Client: The target is an NTR domain-containing protein from Adineta steineri, possibly a single domain of it: MMYSLLLFTVLIGSTISCKCAMHPALNEDFQKTHTIFMGSVVSKSQSPTLIDAVEYTMKVEEAYKGTSVGAILIVRARVNGASCGIGDISVGDHWQMWLSEDGTTNSCTRSTSDINENRAELQQLANQ

The starting nanobody, numbered sequentially along its chain, is: QVQLQESGGGLVQAGGSLRLSCAASGNIPNIVLTGWYRQAPGKERELVASISSDGDTFYADSVKGRFTISRDNAKNTVYLQMNSLKPEDTAVYYCAAFARPPGGDPSELYELYAYWGQGTQVTVSS

In silico complex, binder last:
């Protein structure tokens, strides 16, 4: 008797991880990125449209591309690292942000809480 | 057209206090954030303090512990209480409100629309 009840064994252990390509060289990444700035988080809320995401209201303190000092931007990012999230950022935190055209970022971008990362080079690129 | 109007600026001696007020002349829908900016001669405009629609407050490091932002929803007015004033606080202070544009798709918009006041001078003498 051949049981045709093939148990569809679902392999679970390797399907939920964030994988990132290596960053392009800084000047290439600068050219392809829509908006780049350093700023402060002034408020945050749960995203109304993106599951597991936070909307950060940020003020621009240094503008490198696609924005101006003093602008207020909505930055969207997921929290969970498995979804390429950037963690849960607090009000008052300073970040260097690398945003897509729709205002999103993730852990595969150069976005970082180390606001001095490449800062001199970014200032030079912004002045070109 | 909605206008923001600042009041309460003036001349004060170091260590003194001032209270700035910002009143809107009409309804601004979908406000996310209201705040105070300042611009001293030869410097860029900087955010001093803000209050979100959810009540979250933010302060620049240079003013923490000295300035307090608050809101009176019944009067549609935002206040900046400035204590322990220093000559470095001398600037034109601007009220600003930041709102989502009407009819925009929140998932596709990341820059808020800004409404600005005319500015009020604060001068702190030593």
């Amino acid at each position: 008797m051949m049981y045709s009840l093939l148990l569809f064994t679902v392999l679970i252990g390797s399907t939920i991880s964030c994988k990132c390509a290596m960053h392009p060289a800084l000047n290439e990444d600068f050219q392809k990125t829509h908006t780049i700035f350093m700023g402060s988080v002034v408020s945050k809320s749960q995203s109304p449209t993106l599951i597991d995401a936070v909307e950060y209201t940020m003020k621009v303190e240094e503008a490198y591309k696609g924005t101006s000092v003093g602008a207020i931007l909505i930055v969207r990012a997921r929290v969970n690292g498995a979804s390429c999230g950037i963690g849960d950022i607090s009000v008052g935190d300073h970040w260097q942000m690398w945003l897509s055209e729709d205002g999103t970022t993730n852990s595969c971008t150069r976005s970082t809480s180390d606001i001095n990362e490449n800062r001199a080079e970014l200032q030079q690129l912004a002045n070109q | 057209q909605v206008q923001l109007q600042e009041s309460g600026g003036g001349l004060v001696q170091a260590g003194g206090s001032l209270r700035l007020s910002c009143a809107a002349s009409g309804n601004i829908p979908n406000i996310v954030l209201t705040g105070w900016y300042r611009q001293a001669p030869g410097k860029e405009r900087e955010l001093v303090a803000s209050i979100s629609s959810d009540g979250d407050t933010f302060y620049a490091d240079s003013v923490k512990g000295r300035f307090t932002i608050s809101r009176d929803n019944a009067k549609n007015t935002v206040y900046l209480q400035m204590n322990s004033l220093k000559p470095e606080d001398t600037a034109v202070y601007y009220c600003a409100a930041f709102a989502r544009p009407p009819g925009g798709d929140p998932s596709e918009l990341y820059e808020l629309y800004a409404y600005w006041g005319q500015g009020t001078q604060v001068t702190v003498s030593s």

Consultant: All structures and binding effects here are computed, not measured, and may be mistaken.

Client: What does F98I do? F98, in the binder's CDR3, rests against target I72.

Consultant: It comes out far behind the starting design in the prediction, with no reliable pose. Isoleucine is still hydrophobic, but may lack the ring's reach and broad face.

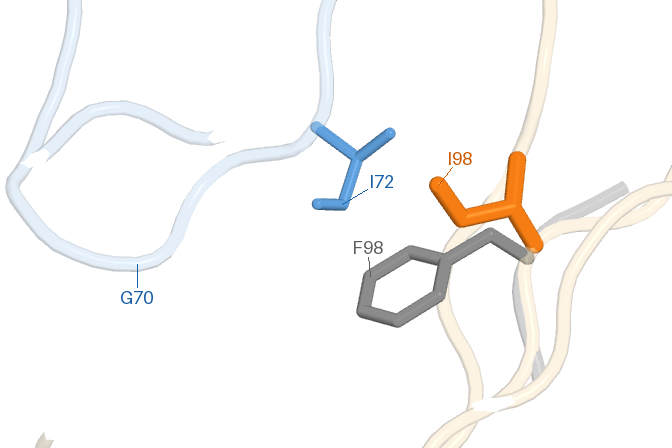
F98I on the earlier pose near target G70 and I72, with the old side chain gray, the new orange and target residues blue. Here and below, any dashes link polar atoms that lie close in one sampled model; a bond that most other predictions lack is treated as absent in the text.

Client: And R100K+L112Y? In CDR3, R100 forms a salt bridge with target E55, near the like-charged R76. L112 contacts target I72 and I74 and pairs backbones with I72.

Consultant: The pair is predicted to destabilize the complex greatly, leaving the binder's placement uncertain. Lysine's shorter reach or tyrosine's bulk could be responsible.

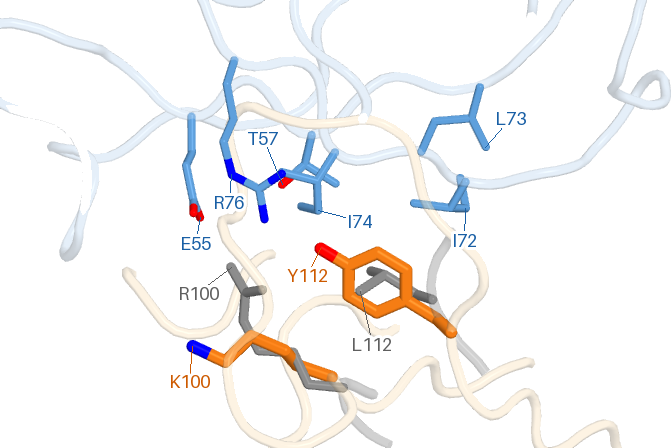
R100K+L112Y on the earlier pose, with target E55, I72, I74 and R76.

Client: What about Y110G? This CDR3 tyrosine hydrogen-bonds to target H34, lies against H34, E101 and G103, and pairs backbones with I74.

Consultant: It scores far below the running best, still the starting design. No dependable pose emerges. Glycine removes the side chain and may loosen the backbone that pairs with the target's strand.

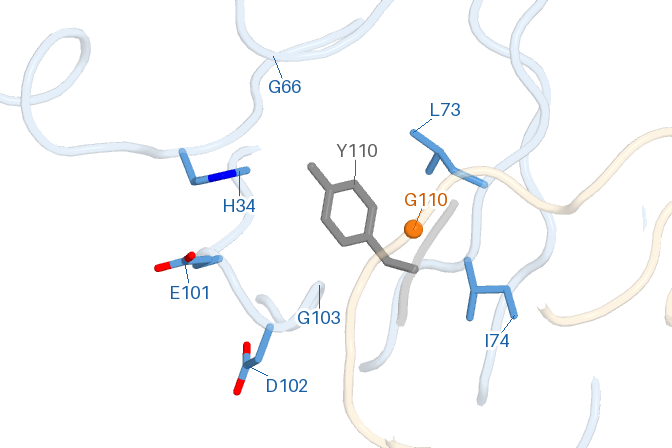
Y110G with target H34, I74, E101 and G103.

Client: How does S107Y+E108D fare? Both are in CDR3, where the backbone of S107 hydrogen-bonds to target R76 and E108 grazes the same arginine.

Consultant: By the model, it is much less likely to bind, and has no clear pose. A bulky ring or a shorter acid might disturb this stretch of loop.

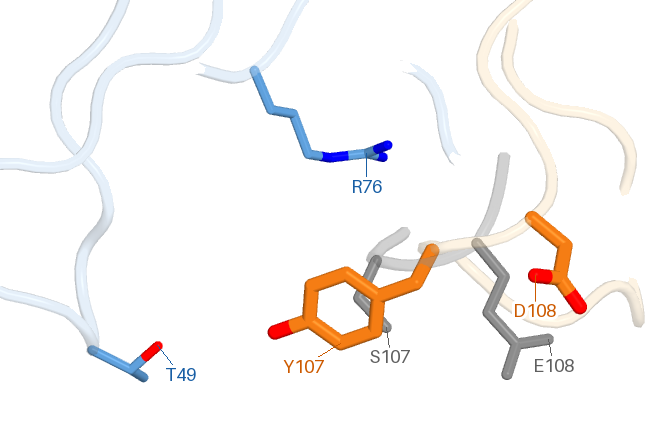
S107Y+E108D with target T49 and R76.

Client: Suppose F98M+R100E replaces the ring against target I72 and the arginine paired with target E55?

Consultant: The prediction puts it far behind, without a trustworthy pose. Glutamate would face another acid, a plausible penalty, though the ring is lost at the same time.

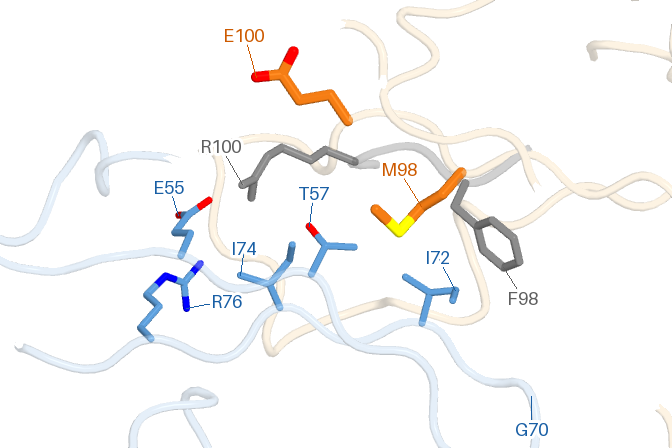
F98M+R100E on the earlier pose, with target E55, I72 and R76.

Client: What about Y110S, at the tyrosine that reaches target H34, E101 and G103?

Consultant: It scores about level, so the running best stands. Serine keeps the backbone pairing with target I74 and adds a hydrogen bond to that backbone, while binder L112 loses its hold on target I72. Set beside glycine, this suggests that backbone pairing matters more here than the ring.

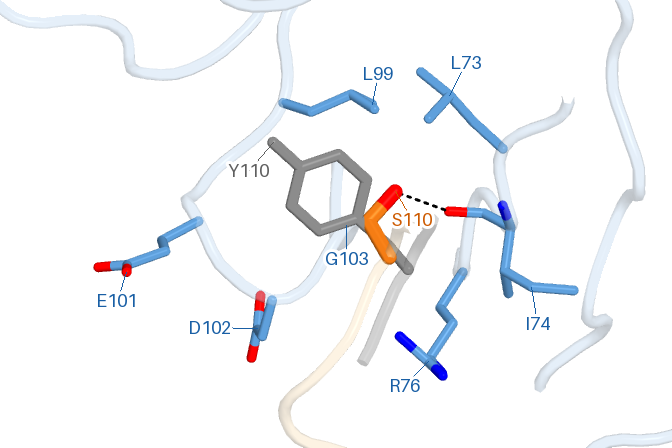
Y110S with target L73, I74 and E101.

Client: And E111M, where the CDR3 glutamate lies against target L73?

Consultant: The model predicts strong destabilization and cannot place the binder reliably. Methionine would seem to suit a leucine neighbor, so the contacts leave this unexplained.

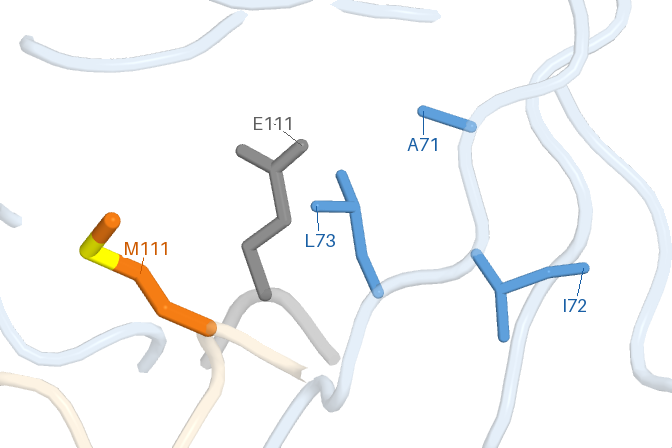
E111M with target A71, I72 and L73.

Client: What happens with F58Y+F98V? F58, in CDR2, sits on target V42, and F98 on target I72.

Consultant: This design falls far behind in the prediction, with no settled pose. Shrinking binder F98 may be enough, given F98I, so the added hydroxyl cannot be judged separately.

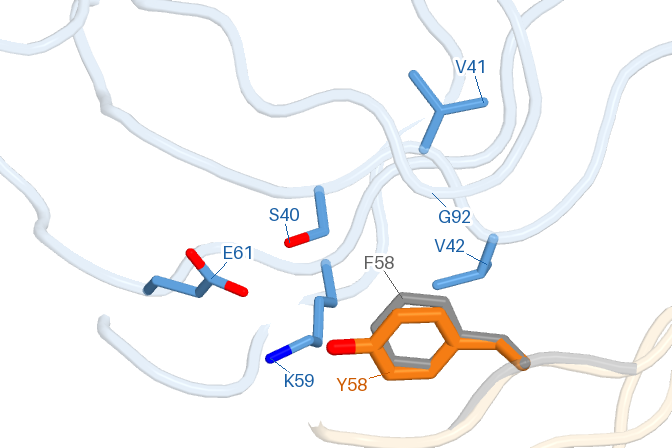
F58Y on the earlier pose, with target S40, V42 and K59.

Client: How about L33F? This CDR1 leucine also contacts target V42.

Consultant: Binding becomes much less likely, by the model, and the pose is uncertain. The space beside that valine may be too tight for a ring.

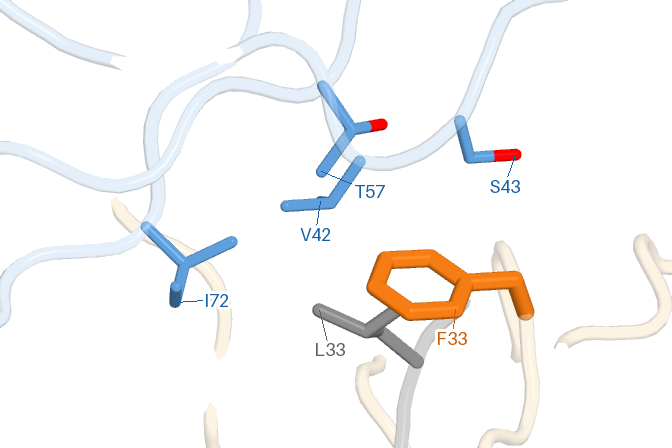
L33F with target V42, T57 and I72.

Client: And D56G, at a CDR2 aspartate that only brushes target S43 and K44?

Consultant: It scores plainly below the running best. Glycine makes no lasting target contact, and the binder's framework residue L47 loses target K59. Perhaps the aspartate helps hold CDR2 in shape.

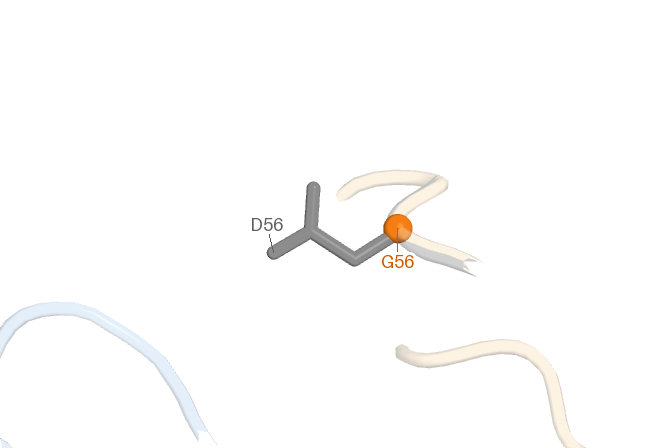
D56G, with the old binder laid onto the new pose.

Client: What does D54T+E108K do? D54, in CDR2, grazes target S45, and E108 grazes target R76.

Consultant: It comes out ahead in the prediction and becomes the running best. T54 lightly touches target K44 and S45, while K108 sits by target E101 and D102. A positive charge probably suits those acids, although neither substitution can take the credit alone.

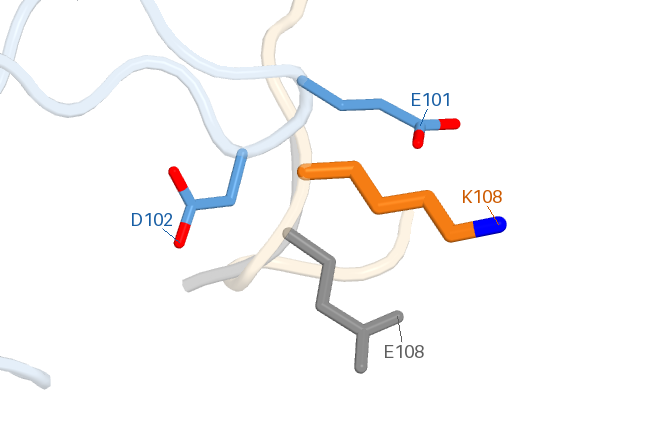
E108K with target E101 and D102.

Client: On that background, what about G104A? This CDR3 glycine has no persistent target contact.

Consultant: It is predicted to stabilize the complex greatly and is carried forward. Alanine makes no steady contact either, but binder D56 gains target V91, and binder L109 gains target L99. The methyl group may restrict the loop to a shape that fits.

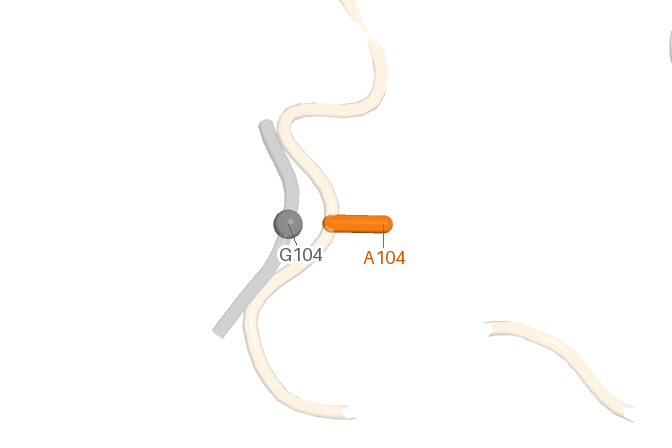
G104A, with no target residue close enough to draw.

Client: And S52E, where the CDR2 serine just reaches target S43?

Consultant: That scores far below the running best. Glutamate presses against target S43, which binder D56 lets go. Binder L33 loses target V42, and binder L47 shifts from target K59 to V42. The longer, charged side chain seems to displace its neighbors.

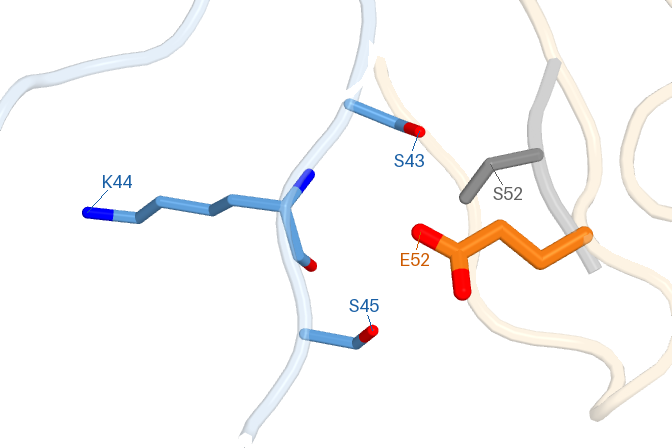
S52E with target S43, K44 and S45.

Client: What about Y110I? In the running best, this tyrosine simply leans on target I74.

Consultant: By the model, it is more likely to bind, and it becomes the running best. Isoleucine keeps that contact and restores backbone pairing with I74. Its branched side chain favors an extended strand, which fits the idea that backbone geometry matters here.

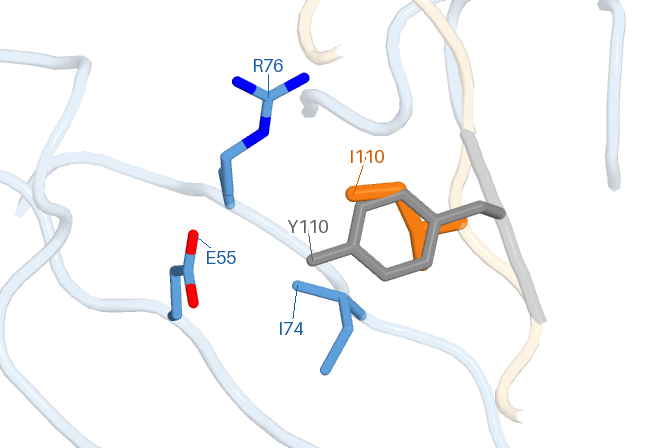
Y110I with target E55, I74 and R76.

Client: How does F58M+F98V fare? F58 now covers target S40, V42, V91 and G92, while F98 remains on target I72.

Consultant: It lands far behind in the prediction. V98 still touches target I72, but M58 keeps only V91. Binder L47 loses target K59, and binder D56 loses target S43 and its hydrogen bond to the K44 backbone. Smaller side chains probably fill these surfaces less well, though their effects cannot be separated.

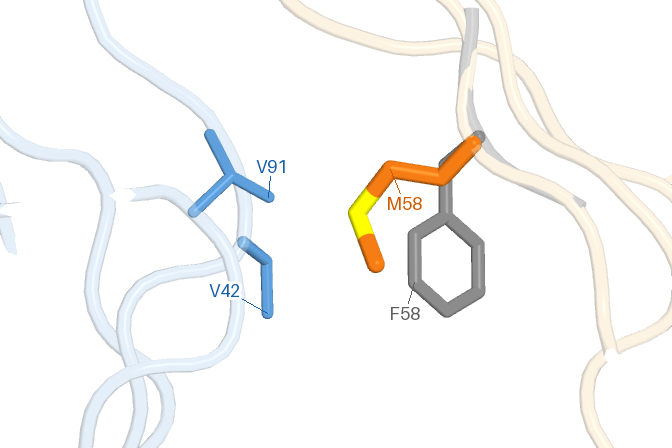
F58M with target V42 and V91, the old binder laid onto the new pose.

Client: And F58M+L109R? Alongside that same ring, it replaces a CDR3 leucine that contacts target T35, L73 and G103 and pairs backbones with E101.

Consultant: The pair is predicted to destabilize the complex plainly. R109 keeps those contacts and adds hydrogen bonds to target T35 and the G66 backbone. However, M58 holds only target V42, binder D56 again loses S43 and K44, and binder P106 loses its backbone bond to target R76. The added bonds apparently do not offset these losses, but either substitution could contribute to the decline.

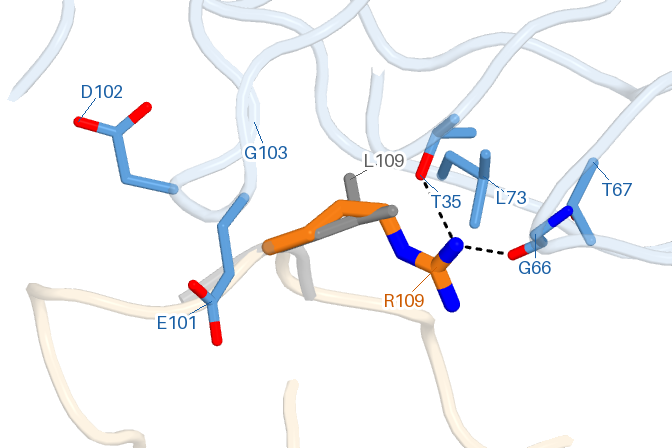
L109R with target T35, G66, L73 and E101.

Client: Which design is best overall?

Consultant: The one carrying D54T+G104A+E108K+Y110I, which scores far above the start and has a confidently predicted interface: QVQLQESGGGLVQAGGSLRLSCAASGNIPNIVLTGWYRQAPGKERELVASISSTGDTFYADSVKGRFTISRDNAKNTVYLQMNSLKPEDTAVYYCAAFARPPGADPSKLIELYAYWGQGTQVTVSS

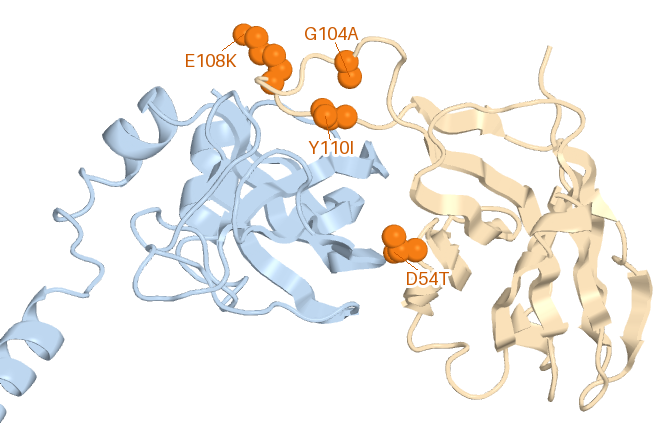
The final complex, with the target pale blue, the binder pale orange and the substituted side chains as orange spheres.

Client: What does this target want from a binder?

Consultant: The predictions favor a CDR3 that runs along the target's I72 to I74 strand, with backbone pairing from binder I110 and L112, E111 against target A71 and L73, and an aromatic F98 on target I72. Alanine at binder position 104 appears to support that loop.

They also favor complementary charges. In the final model, binder R100 forms a salt bridge with target E55, and binder K108 forms one with target E101. Nearby, binder L109 pairs backbones with E101, and the backbone of binder P106 bonds to target R76.

Around target V42 and V91, the preference is for close hydrophobic packing from binder L33 and F58, with binder D56 bonded to the target's K44 backbone and binder L47 against target K59.

On the binder, the predictions argue against glycine at 56 or 110, a ring at 33, glutamate at 52, methionine at 111 and giving up the ring at 98. Replacing F58, R100, S107, L109 or L112 also looks unfavorable, though that evidence comes only from paired substitutions.